Scientist: The target is a bacterial anti-sigma factor antagonist: MQVQESKKGTVLVVAPRGRLDASTAGEFQRRLSASIDGGETRILLDFSDLTNISSAGLRTLLAAAKRLQGRNGQFAICGLRENVASAFKRSGFHEIIKIFPDESAALASYI

The starting nanobody, numbered sequentially along its chain, is: DVQLVESGGGLVQPGGSLRLSCAASESIVGIDYLAWYRQGPGEQRELVAVISSDGSTFYADSVKGRFTISRDNAKNMVYLLMSNLRPEDTAVYYCNRLDSEPWGQGTQVTVSS

Modelled complex:
């Protein structure tokens, strides 16, 4: 799984490409944890190139959200493809994680 | 397989409080995430609250500030304390491991004026 990172103002944008599943979730979680531990408190996940997500992948999002709770941080997702959005809906994760249609909309929420 | 049995539902007036219980058939210590869901009449089941093994909690916006999820690992229990209940909270409530099957019978909560 390839991951691109960029900084937009104070927001770290993390854009994985490919699948977020049992085989990739551990590395992705470690990458996010390292960024948060290194001082990033405003994180946007751009999932526009994510083709699939499993339960293991969804749990990494909770781990990141949990880590940010104690640091008064902000966490959101944008750009879900239809099949990935369906996975969020089936699991109910869209009820507890903020999701935006695209990067522009998401960044506007991070004042 | 862990069996999870919901109880504590009932009829309550708007603004009232109710505590739901979820009894597990075996130790919940090793379960990373436990959750409450609800399903209203004619609706899809929705995630309401999540509690992790370290006690961190997550809530749907519709219940944040009114509901409290907790777990008692020694008793193998998960709880949902519901306060300031509204008619729209009327649903069958289910306890489960996050994003898992099968589902229990659930417990009915009815908020009626």
């Amino acid at each position: 799984m390839q991951v691109q990172e960029s900084k937009k103002g104070t927001v770290l944008v993390v854009a994985p490409r490919g699948r977020l599943d049992a085989s990739t979730a551990g590395e992705f979680q470690r990458r996010l944890s390292a960024s948060i531990d290194g001082g990033e408190t405003r994180i946007l996940l751009d999932f526009s190139d994510l083709t699939n997500i499993s339960s293991a992948g969804l749990r990494t999002l909770l781990a990141a959200a949990k880590r940010l709770q104690g640091r008064n941080g902000q966490f959101a997702i944008c750009g879900l493809r239809e099949n990935v959005a369906s996975a969020f809906k089936r699991s109910g994760f869209h009820e507890i994680i903020k999701i935006f249609p695209d990067e522009s909309a998401a960044l506007a929420s991070y004042i | 397989d862990v069996q999870l049995v919901e109880s504590g539902g009932g009829l309550v007036q708007p603004g009232g409080s109710l505590r739901l219980s979820c009894a597990a058939s075996e130790s919940i210590v090793g379960i990373d995430y436990l959750a409450w869901y609800r399903q209203g009449p004619g609706e899809q089941r929705e995630l309401v609250a999540v509690i992790s093994s370290d006690g961190s909690t997550f809530y749907a916006d519709s219940v944040k500030g009114r509901f409290t999820i907790s777990r008692d690992n020694a008793k193998n229990m998960v709880y949902l304390l519901m306060s300031n209940l509204r008619p729209e909270d009327t649903a069958v409530y289910y306890c489960n491991r996050l994003d898992s099957e099968p589902w229990g019978q659930g417990t009915q909560v009815t908020v009626s004026s």

Colleague: All structures and binding changes here are computed predictions, unconfirmed by measurement.

Scientist: Does the Y33E, L98I variant bind more poorly than the starting design, or better?

Colleague: More poorly, by prediction. In CDR1, Glu33 keeps tyrosine's contact with target Leu62 and adds Arg59. In CDR3, Ile98 still touches target Phe93 but loses leucine's backbone hydrogen bond to Arg59. That loss may outweigh the gains, which include a hydrogen bond from binder Tyr37 to the target's Ser91 backbone. The start remains our working design.

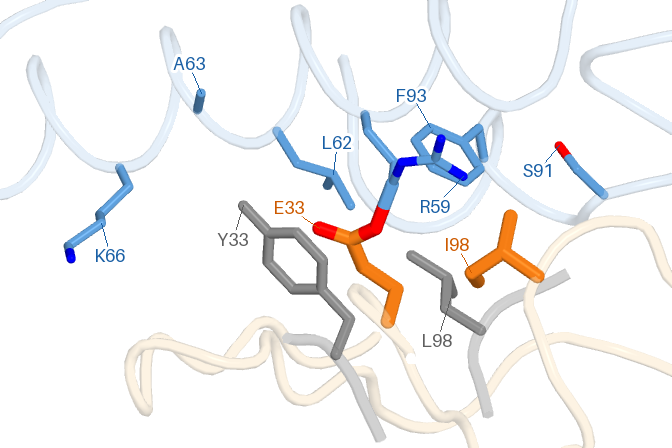
Y33E and L98I near target Arg59, Leu62 and Phe93, with old side chains gray, new ones orange and target residues blue. In every panel, a dashed line is a polar contact in that particular model; the text counts only contacts that most of the models share.

Scientist: Describe the change in affinity from F58I with Y59V.

Colleague: Predicted affinity falls sharply, and no reliable pose emerges. In CDR2, Phe58 lies against target Leu62, Ala65, Lys66, Gln69 and Ile96, while Tyr59 only grazes Glu95 and Ile96. Isoleucine may be too small to replace that broad ring.

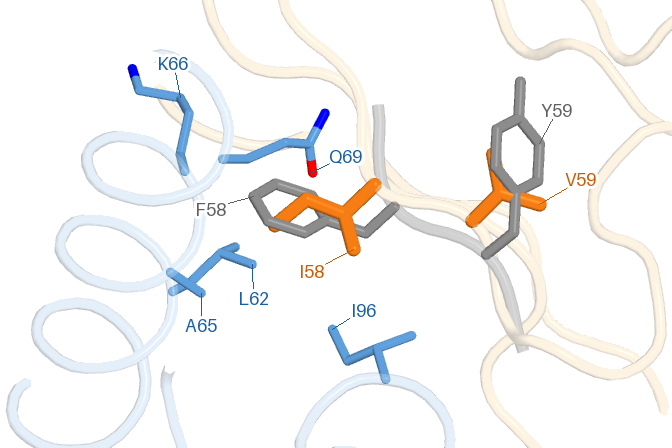
F58I and Y59V near target Leu62, Ala65, Lys66, Gln69 and Ile96.

Scientist: Does D54N with Y59I weaken or strengthen the association?

Colleague: It weakens it greatly in the model, leaving the pose uncertain. CDR2's Asp54 forms a salt bridge with target Lys66, which neutral asparagine cannot, though losing Tyr59 may also matter.

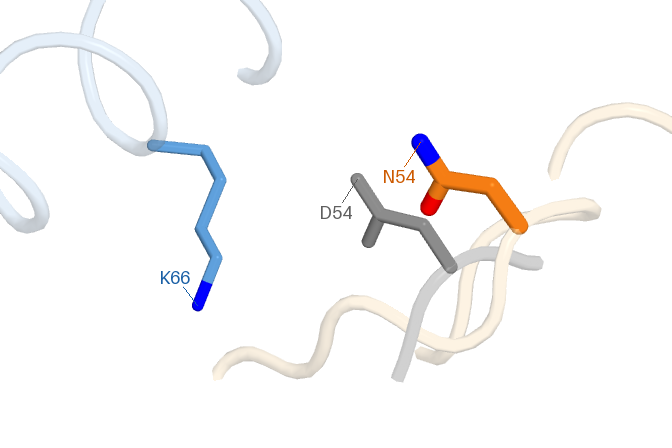
D54N beside target Lys66.

Scientist: Say what Y59H with D99L does to the interaction.

Colleague: It is predicted to tighten it. His59 stays as peripheral as tyrosine. In CDR3, Asp99 hydrogen-bonds to target Ser55 and touches Ser91; Leu99 gives up that bond but packs against Ser55, Leu58, Arg59, Ser91 and Phe93. Covering this partly hydrophobic patch plausibly helps. Both substitutions enter the working design.

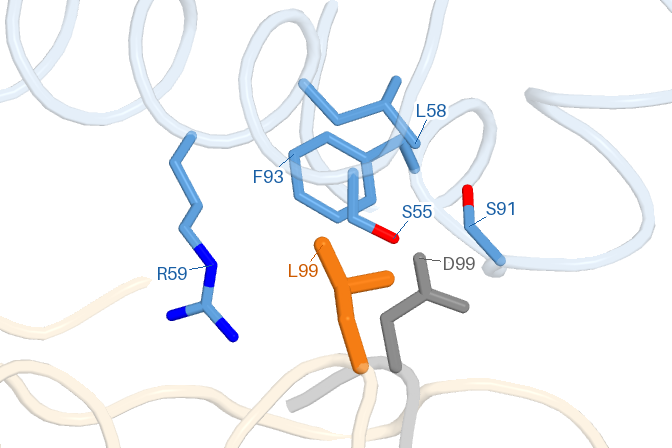
D99L among target Ser55, Leu58, Arg59, Ser91 and Phe93.

Scientist: Would S56R with L98F bind worse than the working design, or better?

Colleague: Far worse, the prediction says, with no dependable pose. CDR2's Ser56 rests against target Lys66, which might repel arginine. Leu98, beside target Phe93, changes too, so the cause is unresolved.

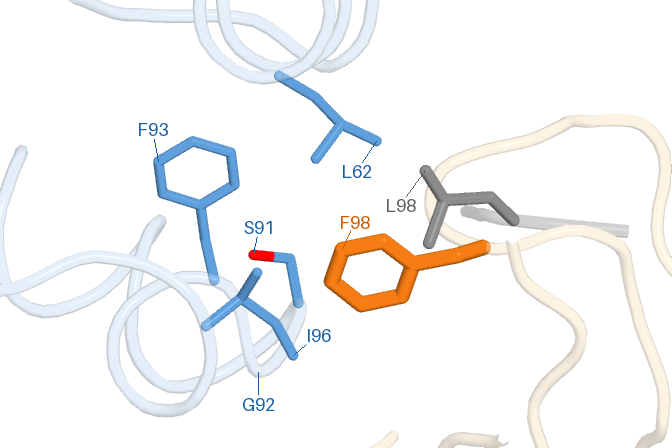
L98F near target Leu62, Ser91 and Phe93.

Scientist: How does affinity respond to S52T with H59D?

Colleague: Predicted affinity falls. CDR2's Thr52 presses on target Lys66, which serine only brushes, but binder Asp54 loses its packing there. Asp59, like histidine, hardly reaches target Glu95 and Ile96, though its charge may sit poorly near the glutamate.

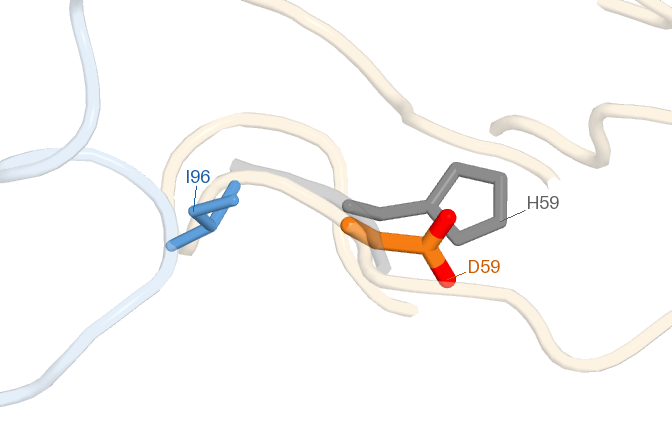
H59D near target Ile96.

Scientist: Is the association weaker or stronger with V50T and L98H?

Colleague: Much weaker in the prediction, which finds no convincing pose. CDR2's Val50 skims target Leu62 and Ile96, and Leu98 meets Phe93. Both replacements bring polar groups to a greasy surface, a likely cost.

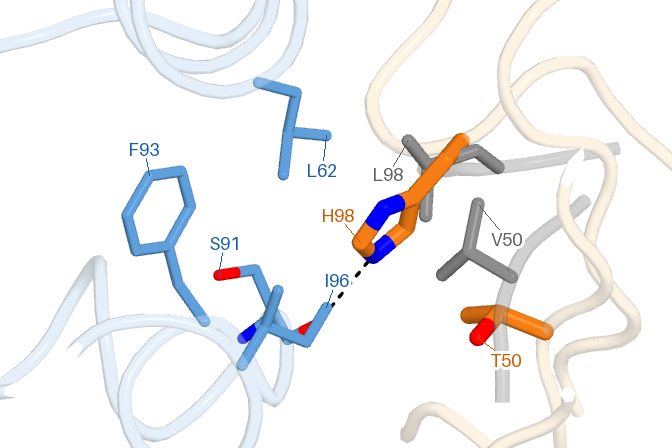
V50T and L98H near target Leu62, Phe93 and Ile96.

Scientist: What does Y33Q with T57L do to the interaction?

Colleague: It is expected to loosen it badly, and placement becomes unreliable. Tyr33's ring on target Leu62 is gone. CDR2's Thr57 hydrogen-bonds to target Gln69 through the backbone, which leucine might disturb indirectly.

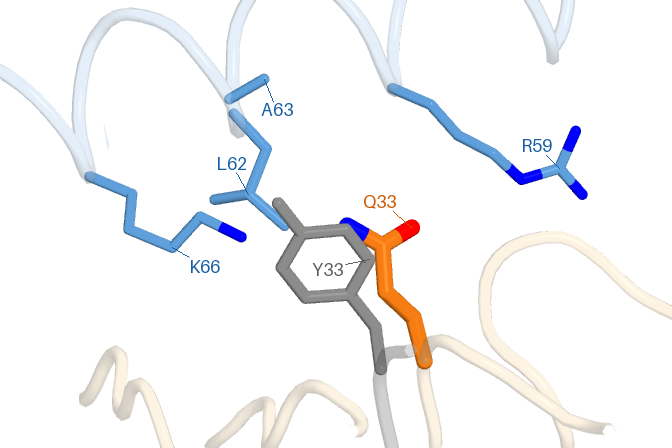
Y33Q near target Arg59, Leu62, Ala63 and Lys66.

Scientist: Does V50L with D54G bind more poorly than the working design, or more strongly?

Colleague: Far more poorly, as modelled, with no trustworthy pose. Glycine removes the salt bridge to target Lys66, and leucine may fit badly in Val50's space near target Leu62 and Ile96.

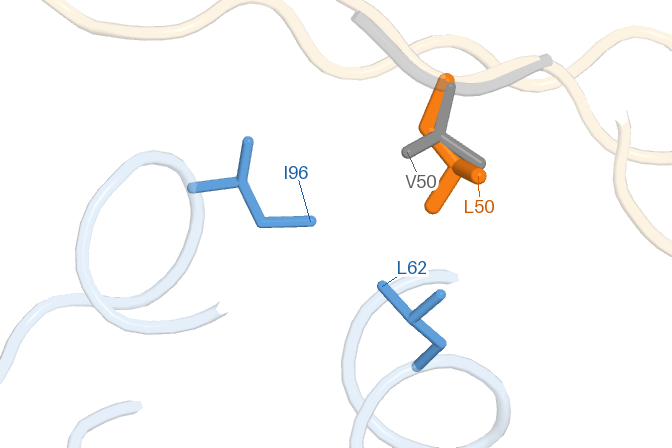
V50L near target Leu62 and Ile96, with the variant laid onto the earlier design's pose.

Scientist: Describe the effect on affinity of S56R with F58I.

Colleague: Predicted affinity drops steeply, and the pose is unresolved. This puts a positive charge by target Lys66 and removes the ring covering Leu62, Ala65, Lys66 and Ile96. Either could be responsible.

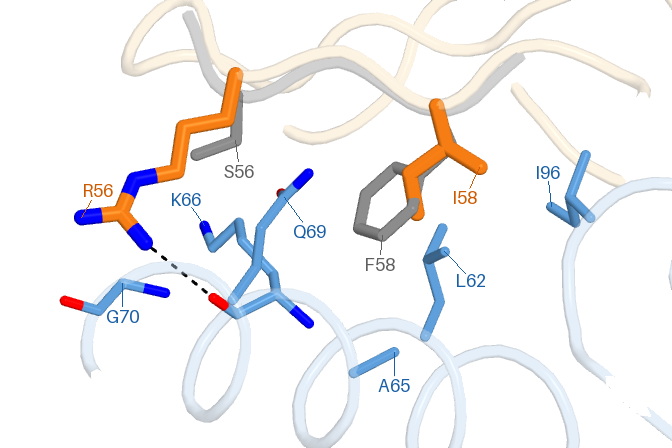
S56R and F58I near target Leu62, Ala65, Lys66 and Ile96.

Scientist: Do Y33H and S56P weaken or strengthen the association?

Colleague: They weaken it markedly in the model, with no clear docking. Histidine offers target Leu62 a smaller, more polar ring, and proline may distort the binder's loop beside target Lys66.

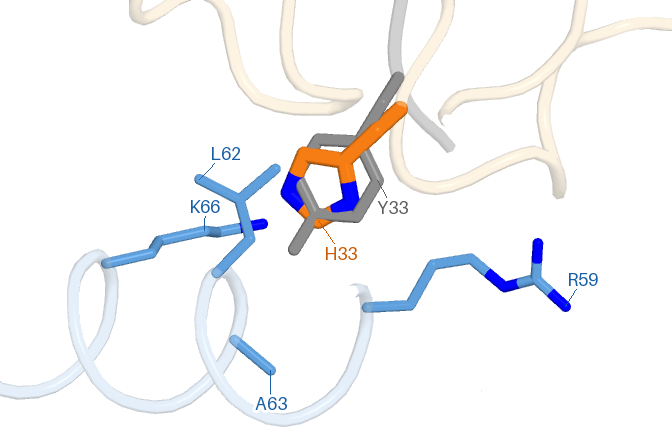
Y33H near target Arg59, Leu62, Ala63 and Lys66.

Scientist: Say how V50W with S52Y affects the interaction.

Colleague: It is predicted to loosen it greatly, and the pose shifts. Unlike their small, marginal predecessors, Trp50 packs against target Glu95 and Ile96, and Tyr52 hydrogen-bonds to Gln69. Binder Asp32 gains a salt bridge to target Lys66, but binder Leu47 leaves Ile96 and Asp54 stops packing on Lys66. The added bulk probably forces a poorer fit.

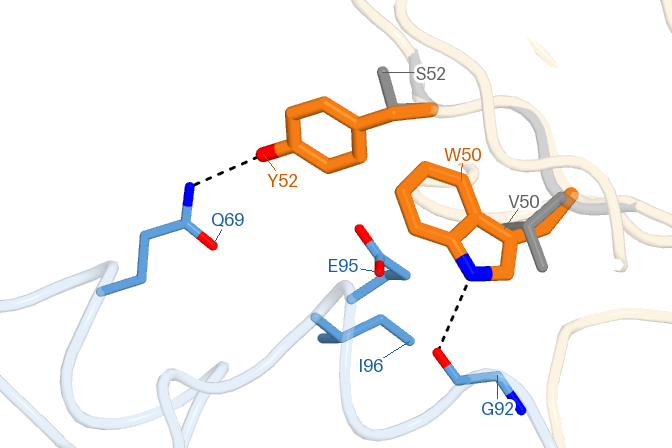
V50W and S52Y near target Gln69, Glu95 and Ile96, with the old binder laid onto the new pose.

Scientist: Is S56A with F58T a poorer or a better binder than the working design?

Colleague: Much poorer, by prediction, and it cannot be placed reliably. Alanine merely drops a hydroxyl near target Lys66, so I suspect threonine, which cannot cover Leu62 and Ile96 as Phe58 does.

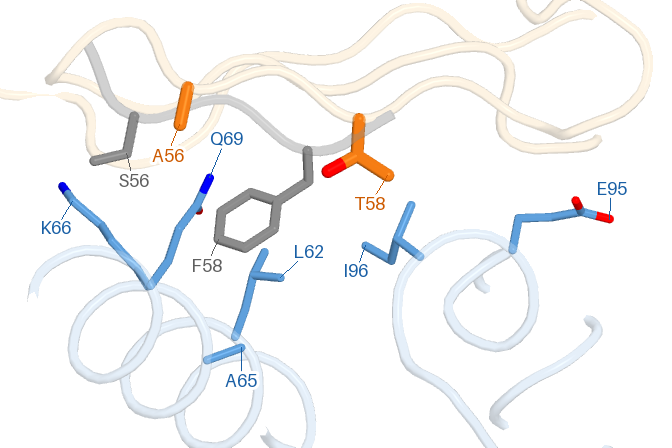
S56A and F58T near target Leu62, Ala65, Lys66 and Ile96.

Scientist: What change in affinity follows from Y33N with S56R?

Colleague: Predicted affinity falls a long way, without a credible pose. Asparagine is a short, polar partner for target Leu62, and arginine again brings like charge toward target Lys66.

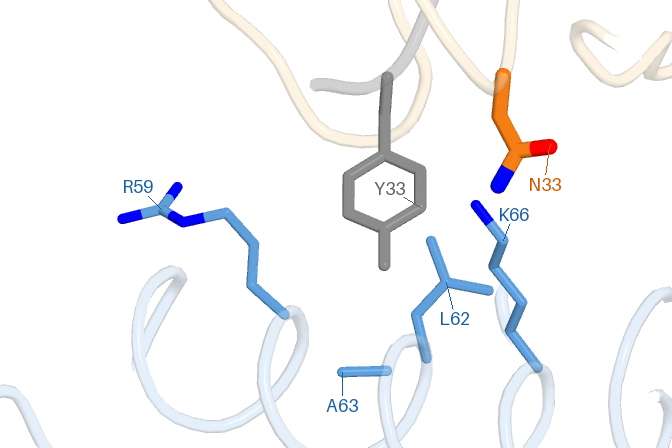
Y33N near target Arg59, Leu62, Ala63 and Lys66.

Scientist: Does D32E with S56Y weaken or strengthen the association?

Colleague: It strengthens it in the model. CDR1's Asp32 has no steady contact, whereas the longer Glu32 forms a salt bridge with target Lys66. Tyr56 extends serine's Lys66 contact to Gln69 and Gly70. Binder Asp54 loses packing on Lys66 but keeps its salt bridge. Either gain could explain the result, and both substitutions join the working design.

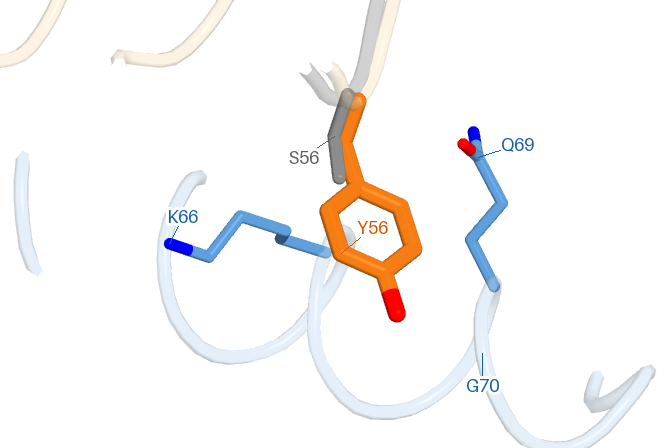
S56Y beside target Lys66, Gln69 and Gly70.

Scientist: Say what Y33G with D54M does to the interaction.

Colleague: It loosens it severely, by prediction, leaving no settled pose. Glycine has no side chain to offer target Leu62, and methionine has no charge to pair with Lys66.

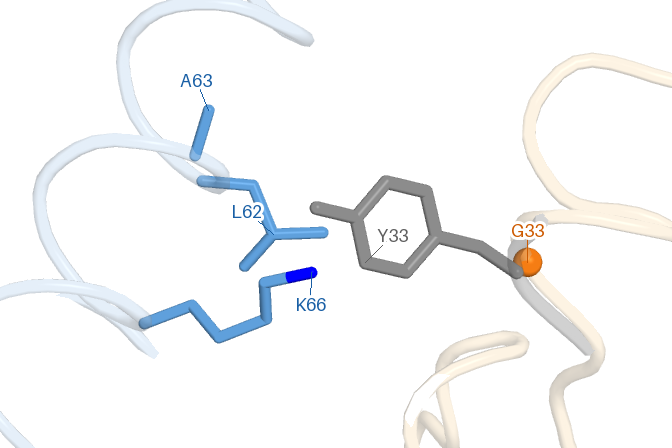
Y33G near target Leu62, Ala63 and Lys66, with the variant laid onto the earlier design's pose.

Scientist: Would S52L with T57A bind less well than the working design, or better?

Colleague: Less well, as computed. Leu52 makes fuller contact with target Lys66 than serine, but binder Glu32 loses its salt bridge there, perhaps through crowding. Ala57 loses the backbone hydrogen bond to target Gln69. Binder Tyr56 also slips off target Gly70, and Tyr33 replaces Leu99 against target Arg59.

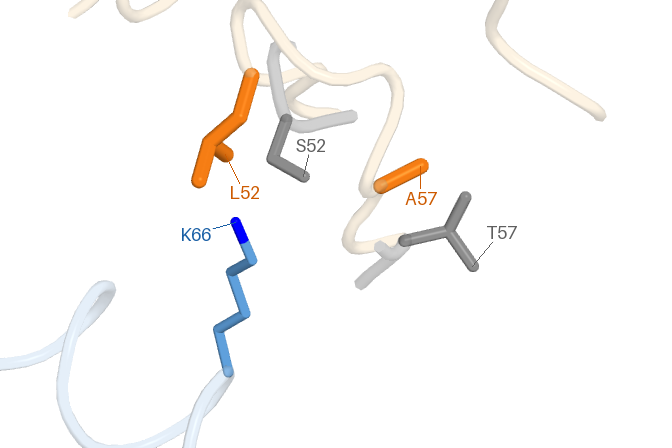
S52L and T57A with target Lys66.

Scientist: Describe how affinity changes with V50P and F58E.

Colleague: Predicted affinity falls. Pro50 sits closer to target Leu62 and Ile96 than valine, but Glu58 keeps only Ile96 of the ring's contacts. Binder Tyr56 loses target Gly70, and Thr57 its bond to Gln69, suggesting that Phe58 helps seat the loop.

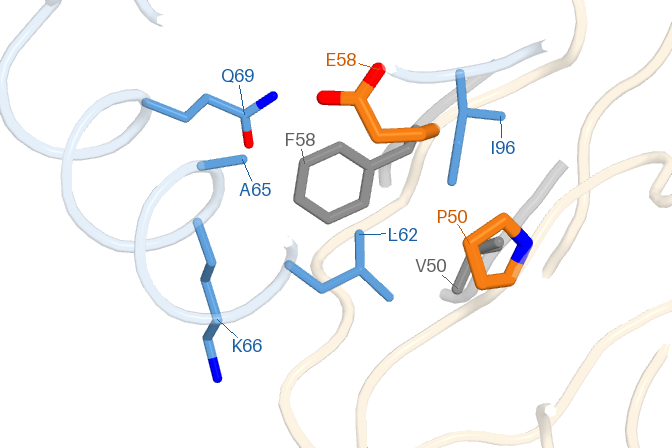
V50P and F58E near target Leu62, Ala65, Lys66, Gln69 and Ile96.

Scientist: Does L98F with L99D weaken or strengthen the association?

Colleague: The prediction is that it strengthens it. Phe98 trades leucine's contact with target Phe93 for Leu58, Leu62 and Ser91. Restoring Asp99 sacrifices broad packing, but it hydrogen-bonds to target Ser55, touches Ser91 and forms a salt bridge with Arg90. Binder Tyr33 adds contact with target Arg59 and a hydrogen bond to Ala63's backbone. Phe98 may take over the hydrophobic role, leaving position 99 free for polar partners. Both substitutions are kept.

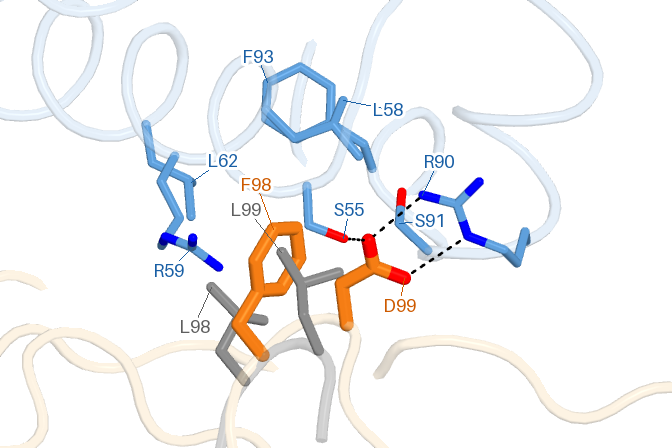
L98F and L99D among target Ser55, Leu58, Leu62, Arg90, Ser91 and Phe93.

Scientist: Which design is best overall?

Colleague: That one, with D32E, S56Y, Y59H and L98F relative to the start. It is predicted to bind far better, with a confidently modelled interface: DVQLVESGGGLVQPGGSLRLSCAASESIVGIEYLAWYRQGPGEQRELVAVISSDGYTFHADSVKGRFTISRDNAKNMVYLLMSNLRPEDTAVYYCNRFDSEPWGQGTQVTVSS

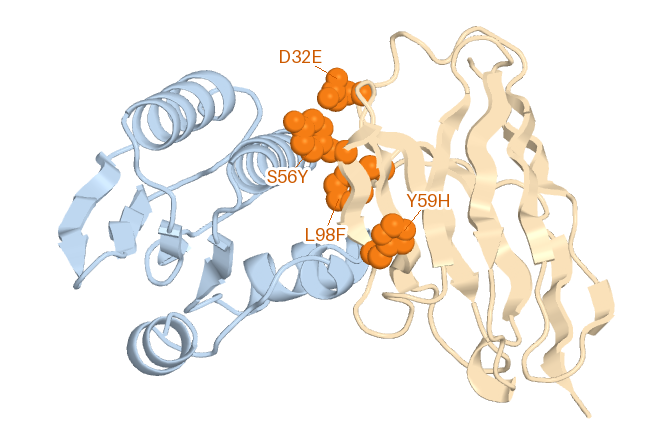
The final complex, target pale blue and binder pale orange, with side chains that differ from the start as orange spheres.

Scientist: What does this target want from a binder?

Colleague: The predictions favor aromatic cover for its hydrophobic helical surface: binder Tyr33, Phe58 and Phe98 around target Leu62, with Phe58 and framework Leu47 on Ile96. They favor acidic Glu32 and Asp54 beside target Lys66, Tyr56 along Lys66 to Gly70, and Thr57's backbone bond to Gln69. At binder position 99, leucine suits a design with Leu98, while aspartate accompanies Phe98 and reaches target Ser55 and Arg90.

Substitutions come in pairs, so individual credit is uncertain. Still, the predictions argue against replacing binder Tyr33, Asp54, Val50 or Thr57, losing the ring at 58, enlarging Ser52, or putting arginine at 56 beside the target's Lys66.